Designing an antibody against the ATP synthase epsilon subunit

The target is the epsilon subunit of F1 ATP synthase from a Patescibacteria group organism, possibly a single domain of it. The binding site consists of several strands and adjoining loops, largely near the N-terminus.

Target sequence: MQINIVKVHGILWSGEADSVTVPAVEGELTVLPHHVPLVTALNHGRLVVKKDSKEIFTHDVDGGVLEVTEKSVTMLL

Starting antibody Fv: VH: QVQLVQSGAEVRKPGASVKVSCKASGDSLSRYSISWVRQAPGQGLEWMGGILSLFGLINYAQAFQGRVTITANESTSTAYMELSSLRSEDTAIYYCARNQDNELPFLYWGAGTLVTVSS VL: DIQMTQSPSTLSASIGDRVTITCRASEGIYNDLAWYQQKPGKAPKLLIYKASELQSGAPSRFSGSGSGTDFTLTISSLQPDDFATYYCQQYKSDALTFGGGTKLEIK

The two are predicted to dock like this:
């Protein structure tokens, strides 16, 4: 699935991955391929992107928005 | 081999506006943030704002909110910064700067555009 | 806005000296800190990103350290080319801010 991790000042990370785990306001959320569409706010915590069972990108999150669509998963931090 | 080429020096009177351009050679502008940073004579660096056009994101420093407008034209690979209601304190060198792939700090800088505001 | 307090504002040193420049953020910025070098009449040049990552092409005598609020730039053995002004910059928040700068002069 396509992941976009974006700040107003640039793309932090973009690429194909197997999962992304985020600190959503309702609790930790892991997004897998074909997840239903979703928009939610992010809390304080750690964002983890995995591919082939490896953590390929991590970032400390201090708020933001997650948007899951059929085509991609985008986080504005 | 990204180069940021800025428009030439400008002289303005107080109360006028100025628009500075920044043309990127090489990669498309849309995937990268273009920021504007100014430096008054003998002073430090001051971030004014930036644009990440692929995602429609524009952000301004609070000190310039309402006076600065930042735009980009992807077809010409050119970003613009317009500063209105000019004052003598706006006399400075204005830089455009761009981040690198997957990193936010400014790797590429233009040579700067001197804007002089004098009566 | 996150205030970046840089010290000292001016530093005099001799070739071969070990030089340390500090930068303090008014709140935690993780490791979202860059260091730039600027020579008179030139645009700034990126030296360090992520607080401690040396930019490609920067001399290995430059190193950065710190996380959270307290950061340092160290030049292990000062060279003639290193006399310049140095700026830290946080990029954790949407409002980017620079330190006031440190002018490094020949003693």
């Amino acid at each position: 699935m396509q992941i976009n991790i974006v700040k107003v000042h640039g793309i932090l990370w973009s690429g194909e991955a197997d999962s992304v785990t985020v600190p959503a306001v309702e609790g930790e959320l892991t997004v897998l391929p074909h997840h239903v569409p979703l928009v939610t706010a992010l809390n304080h915590g750690r964002l983890v992107v995995k591919k082939d069972s490896k953590e390929i990108f991590t970032h400390d999150v201090d708020g933001g928005v997650l948007e899951v669509t059929e085509k991609s998963v985008t986080m504005l931090l | 081999q990204v180069q940021l080429v800025q428009s030439g020096a400008e002289v303005r009177k107080p109360g006028a506006s100025v628009k500075v351009s920044c043309k990127a050679s090489g990669d498309s502008l849309s995937r990268y943030s273009i920021s504007w940073v100014r430096q008054a004579p003998g002073q430090g660096l001051e971030w004014m704002g930036g644009i990440l056009s692929l995602f429609g994101l524009i952000n301004y420093a609070q000190a310039f909110q309402g006076r600065v407008t930042i735009t980009a034209n992807e077809s010409t690979s050119t970003a613009y910064m317009e500063l209105s209601s000019l004052r003598s304190e706006d006399t400075a060198i204005y830089y455009c700067a761009r981040n690198q792939d997957n990193e936010l700090p400014f790797l590429y800088w233009g040579a700067g555009t001197l804007v002089t505001v004098s009566s | 806005d996150i205030q970046m307090t840089q010290s000292p504002s001016t530093l005099s040193a001799s070739i071969g000296d070990r030089v340390t420049i500090t930068c303090r953020a008014s709140e935690g910025i993780y490791n979202d800190l860059a260091w730039y070098q600027q020579k008179p009449g030139k645009a700034p040049k990126l030296l360090i990103y992520k607080a401690s990552e040396l930019q490609s092409g920067a001399p290995s005598r430059f190193s950065g350290s710190g996380s959270g609020t307290d950061f340092t730039l160290t030049i292990s053995s000062l060279q003639p080319d290193d006399f310049a002004t140095y700026y830290c910059q946080q990029y954790k928040s949407d409002a980017l801010t620079f330190g006031g700068g440190t002018k490094l002069e020949i003693k």

Antibody residues carry H: for the heavy chain or L: for the light chain and are numbered sequentially along each chain. Unprefixed residues belong to the target. Nothing here is measured: all structures and binding effects are computed predictions.

At the start, CDR-H2 lies against Asn4, Val6, Val8, Gly10, Ile11 and Leu76. Both chains surround the loop residue His9, and the light chain also reaches Lys7, Asp60 and Asp62. Each round modifies the best design so far and is compared with it.

Round 1 is H:Ser33→Asp/H:Leu52→Pro, and its predicted binding outlook is strongly negative. The serine hydrogen-bonds to the His9 backbone, and the leucine rests against Gly10. The variant has no reliable pose. A buried charge or a proline-distorted loop could be responsible.

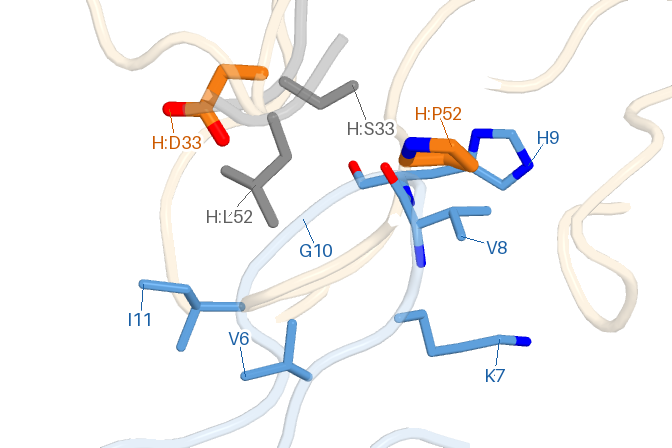
H:Ser33→Asp/H:Leu52→Pro laid onto the earlier pose near His9 and Gly10, with old side chains gray, new ones orange and target residues blue. Here and below, any dashes link polar atoms that lie close in one sampled model; the description keeps to bonds found in a majority of the models.

Following H:Phe55→Arg in round 2, the binder is expected to bind much less tightly. The phenylalanine covers Asn4, Val6 and Ile11, whereas the arginine variant cannot be placed with confidence. This largely nonpolar patch probably suits a charged group poorly.

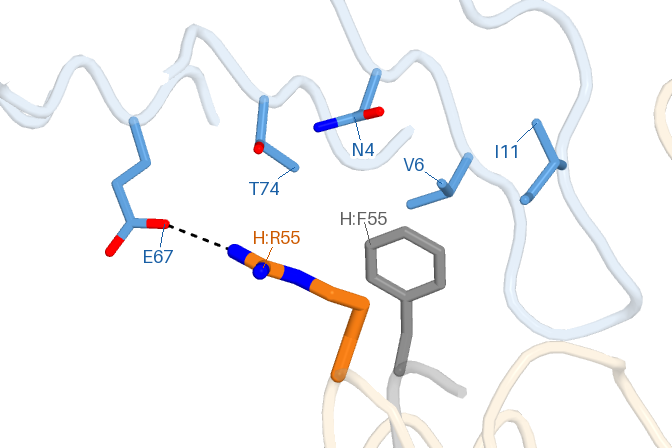
H:Phe55→Arg near Asn4, Val6 and Ile11.

The H:Phe55→Tyr/H:Asn99→Leu variant of round 3 shows poorer predicted binding. It adds a hydroxyl to the ring over Val6 and Ile11 and replaces an asparagine that only grazes His9 and Gly10. Its pose is uncertain, and either substitution could be at fault.

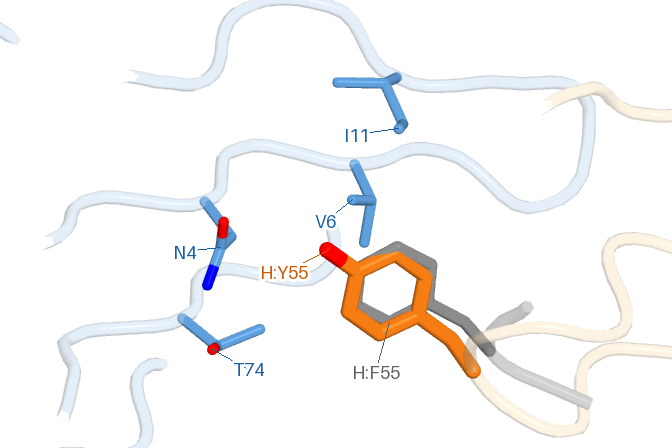
H:Phe55→Tyr near Asn4, Val6 and Ile11.

In round 4, L:Tyr91→Gln/L:Asp94→Phe lowers predicted affinity. The original residues use their backbones to hydrogen-bond with Lys7 and His9, respectively, and the aspartate also touches Val8. No dependable pose emerges, perhaps because the new side chains reshape CDR-L3.

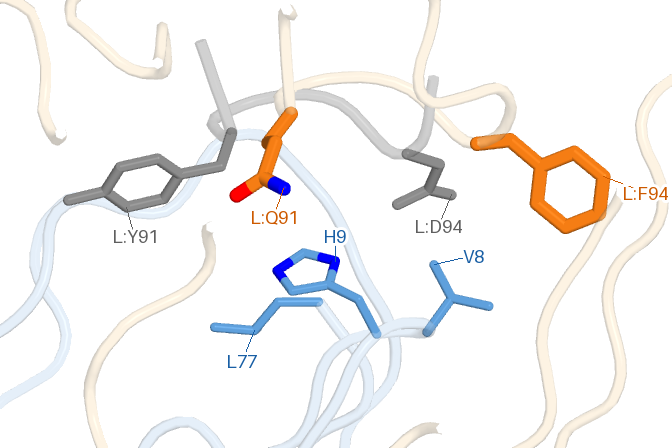
L:Tyr91→Gln/L:Asp94→Phe near Val8 and His9.

Against the target, round 5's H:Asp101→Tyr/H:Asn102→Gly is predicted to outperform the starting design. The aspartate has no lasting contact, and the asparagine merely brushes Ile11, Leu12 and Trp13. Now the tyrosine lies against Ile11 and hydrogen-bonds to the Ser14 backbone, while the glycine makes a backbone-to-backbone hydrogen bond with Ile11. Glycine's flexibility may let CDR-H3 approach this strand closely. Both substitutions are carried forward.

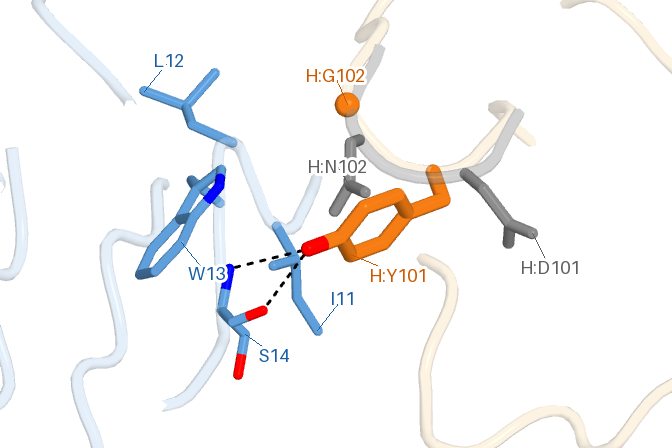
H:Asp101→Tyr/H:Asn102→Gly beside Ile11, Leu12, Trp13 and Ser14.

For round 6, H:Phe55→Tyr/L:Asp32→Tyr, the computed outlook is negative. H:Tyr55 keeps Val6 and Ile11 but loses Asn4. L:Tyr32 touches and hydrogen-bonds to His59, where the aspartate had no steady partner, yet the pair still loses ground. Together with round 3, this suggests a preference for phenylalanine at H:55, although tyrosine is never tested alone.

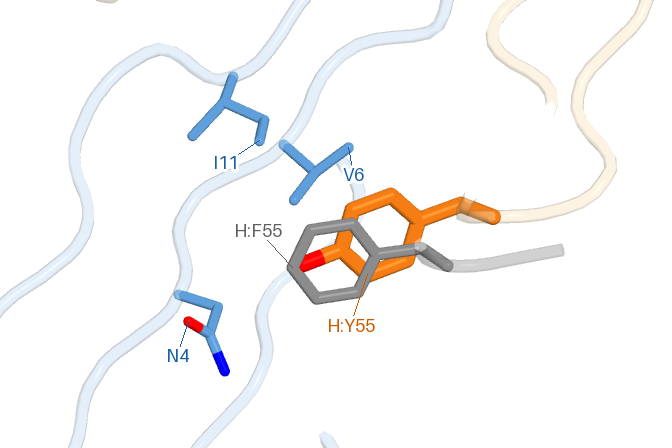
H:Phe55→Tyr near Asn4, Val6 and Ile11.

Following H:Ser33→Ala in round 7, the binder is predicted to bind more tightly. By now the serine touches His9 without its initial hydrogen bond, and alanine preserves the touch. Removing a hydroxyl with no target partner may make this spot cheaper to bury. The alanine stays.

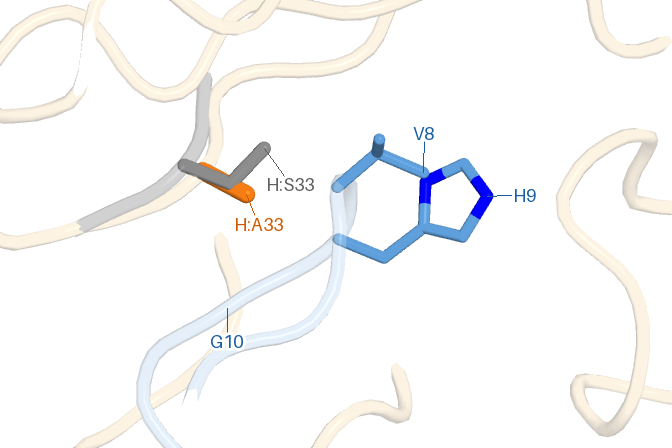
H:Ser33→Ala beside Val8, His9 and Gly10.

Round 8's H:Ser35→Arg/H:Leu107→Phe variant shows much better predicted binding. The serine makes no steady contact, but the long arginine reaches His9, lying against it and forming a hydrogen bond. H:Leu104 gains contact with His9 too. Neither residue at H:107 engages the target steadily, so arginine is the more obvious explanation, though an indirect contribution from phenylalanine remains possible. Both are kept.

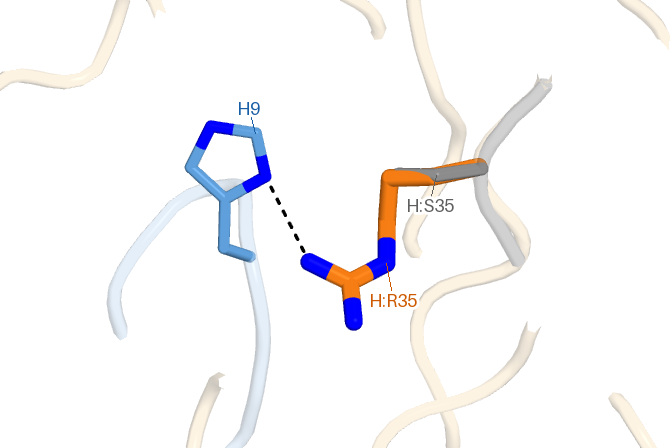
H:Ser35→Arg beside His9.

In round 9, H:Tyr32→His sharply lowers predicted affinity. Neither residue has a steady target contact, but H:Tyr101 loses a contact it has by now made with Trp13. H:Tyr32 may therefore help position CDR-H3.

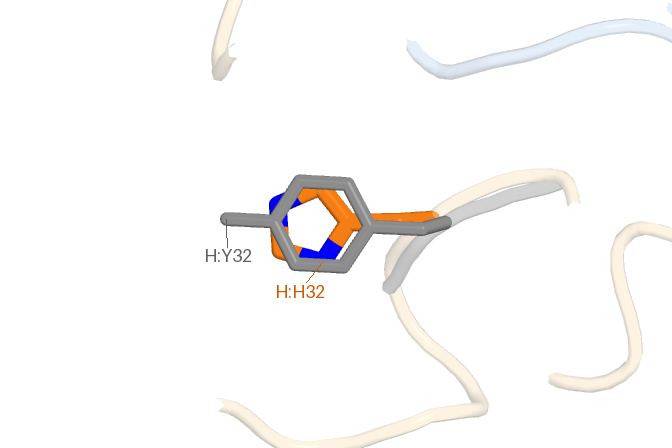
H:Tyr32→His, with no target residue close enough to be drawn.

Round 10's H:Leu52→Ile/H:Gly102→Ser is predicted to perform far worse than the best design so far. With no trustworthy pose, neither the Gly10 contact nor the Ile11 backbone bond can be confirmed. Both substitutions look modest, but isoleucine branches nearer the backbone and serine restricts it more than glycine does.

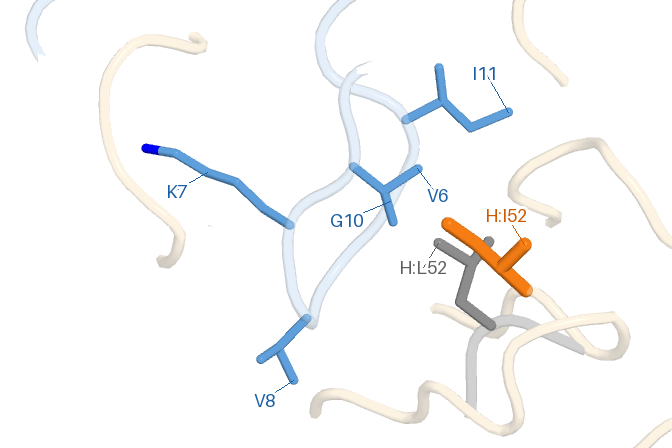
H:Leu52→Ile near Val8, Gly10 and Ile11.

The predicted outlook for round 11, H:Arg35→Lys/H:Glu103→Ile, is negative. Lysine hydrogen-bonds to the His9 backbone but lacks arginine's packing against that residue, and H:Leu104 loses His9 as well. The isoleucine gives up glutamate's faint contact with Ile11. Positive charge alone may not replace arginine's broad, flat guanidinium group.

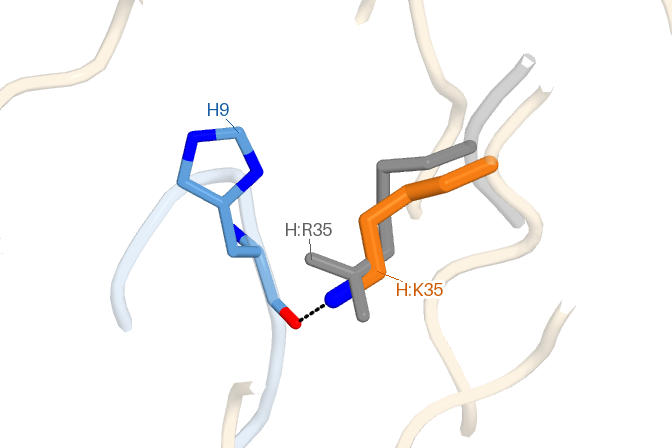
H:Arg35→Lys beside His9.

Following H:Asn59→Trp/H:Gly102→Met in round 12, the binder is expected to bind far less tightly. The asparagine sits against Val8 and the glycine bonds to Ile11. Both replacements are much larger, and the lack of a credible pose may reflect crowding at either place.

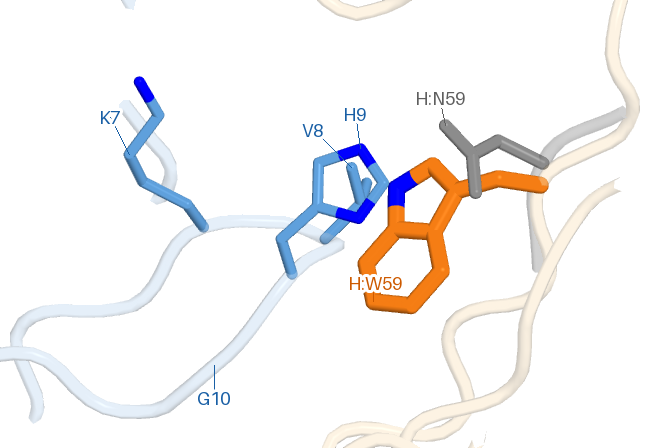
H:Asn59→Trp laid onto the earlier pose near Val8 and His9.

Round 13's H:Arg35→Ser/H:Tyr101→Asp variant shows poorer predicted binding. It restores the starting residues at these positions. Serine loses hold of His9, and aspartate only skims Ile11, giving up tyrosine's contacts with Trp13 and Ser14. A new contact between H:Phe55 and Thr74 does not compensate. This supports the value of arginine and tyrosine without separating their shares.

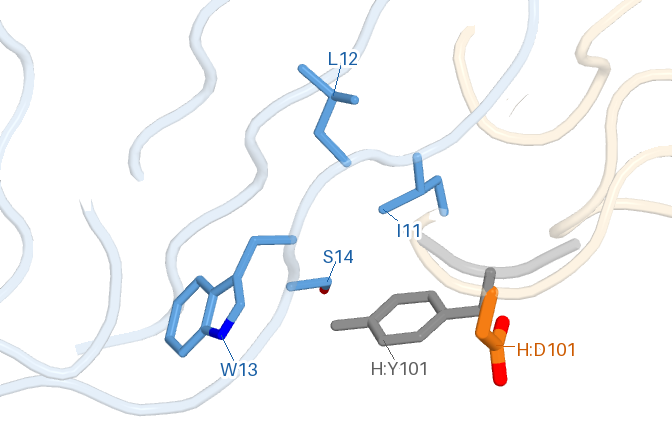
H:Tyr101→Asp beside Ile11, Leu12, Trp13 and Ser14.

In round 14, H:Leu29→Phe lowers predicted affinity. Neither side chain steadily touches the target, yet H:Arg35 stops packing against His9 and H:Tyr101 loses Trp13. The larger ring plausibly shifts CDR-H1 and its neighbors.

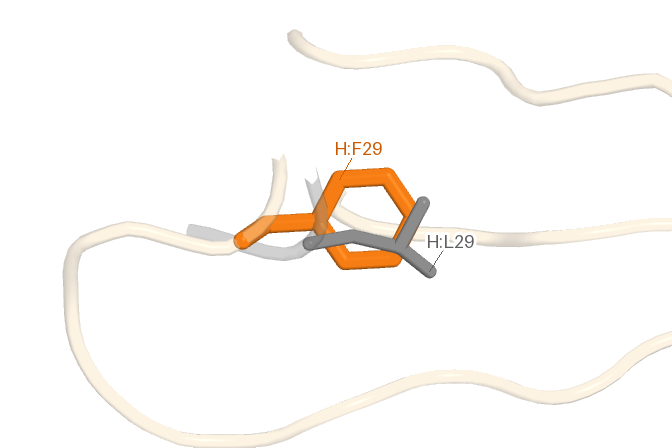
H:Leu29→Phe, with no target residue near enough to be drawn.

Round 15's H:Leu52→Ala/L:Tyr30→Ala is predicted to fare far worse than the best design so far. It trims both the leucine over Gly10 and a tyrosine that now touches and hydrogen-bonds to Asp62. The pose becomes unreliable, possibly because alanine is too short to fill either role.

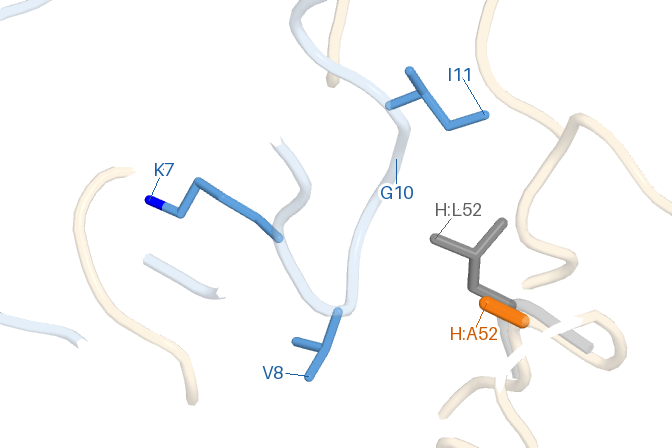
H:Leu52→Ala laid onto the earlier pose near Gly10 and Ile11.

For round 16, H:Gly102→Leu/L:Ser93→Leu, the computed outlook is strongly negative. Bulky side chains replace the glycine bonded to Ile11 and a serine at the fringe of His9, and no convincing pose results. As in rounds 10 and 12, a side chain at H:102 may obstruct the close backbone approach.

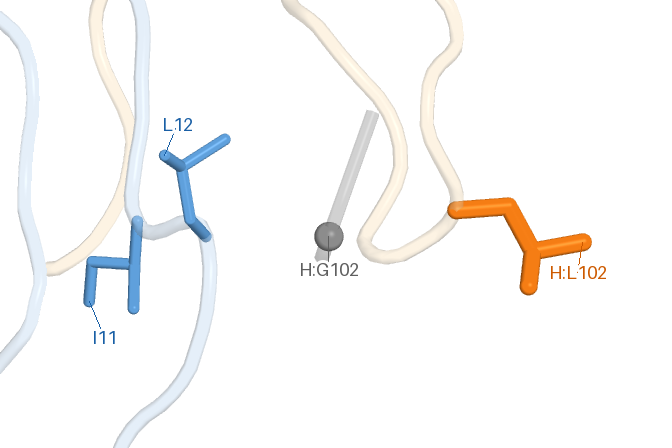
H:Gly102→Leu laid onto the earlier pose beside Ile11 and Leu12.

Following H:Leu52→Arg/L:Leu96→Gly in round 17, the binder is predicted to bind much less tightly. The leucines supply nonpolar contact with Gly10 and His9, respectively. The variant's placement is uncertain, and a charge at the former or a cavity at the latter could explain the decline.

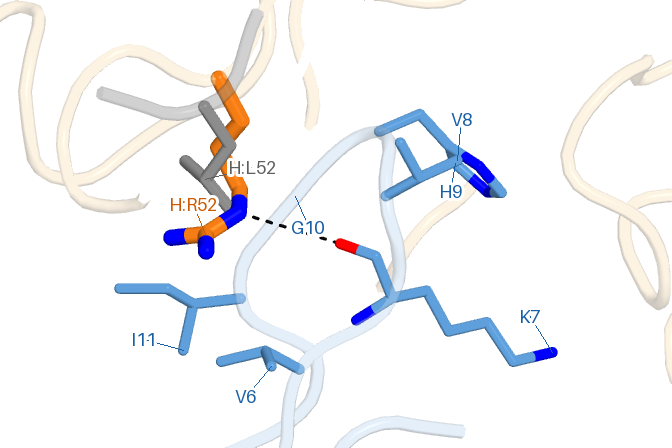
H:Leu52→Arg near Val8, His9, Gly10 and Ile11.

The best design overall comes from round 8 and carries H:Ser33→Ala/H:Ser35→Arg/H:Asp101→Tyr/H:Asn102→Gly/H:Leu107→Phe. Its predicted binding is far better than the start's, and its interface is modelled with confidence.

Final sequence: VH: QVQLVQSGAEVRKPGASVKVSCKASGDSLSRYAIRWVRQAPGQGLEWMGGILSLFGLINYAQAFQGRVTITANESTSTAYMELSSLRSEDTAIYYCARNQYGELPFFYWGAGTLVTVSS VL: DIQMTQSPSTLSASIGDRVTITCRASEGIYNDLAWYQQKPGKAPKLLIYKASELQSGAPSRFSGSGSGTDFTLTISSLQPDDFATYYCQQYKSDALTFGGGTKLEIK

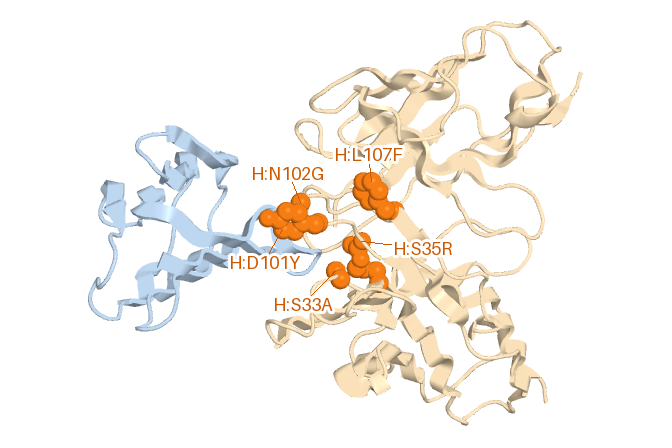
The final complex, with the target pale blue, the binder pale orange and side chains that differ from the start as orange spheres.

The predictions favor a binder that encloses His9, with a small nonpolar residue at H:33, arginine at H:35, and support from H:Trp47, H:Leu104, L:Asp94 and L:Leu96. Along the strand from Ile11 to Ser14, they favor tyrosine at H:101 for packing and hydrogen bonding, and glycine at H:102 for backbone pairing. They also favor keeping H:Phe55 over Val6 and Ile11, H:Leu52 over Gly10, H:Leu57 and H:Asn59 beside Val8, and L:Tyr30 at Asp62.

The predictions discourage charge at H:55 and replacement of H:Leu52 or H:Gly102, although those last two are only ever replaced alongside another substitution. They also favor leaving H:Leu29 and H:Tyr32 alone, since residues that stay clear of the target may still position those that meet it.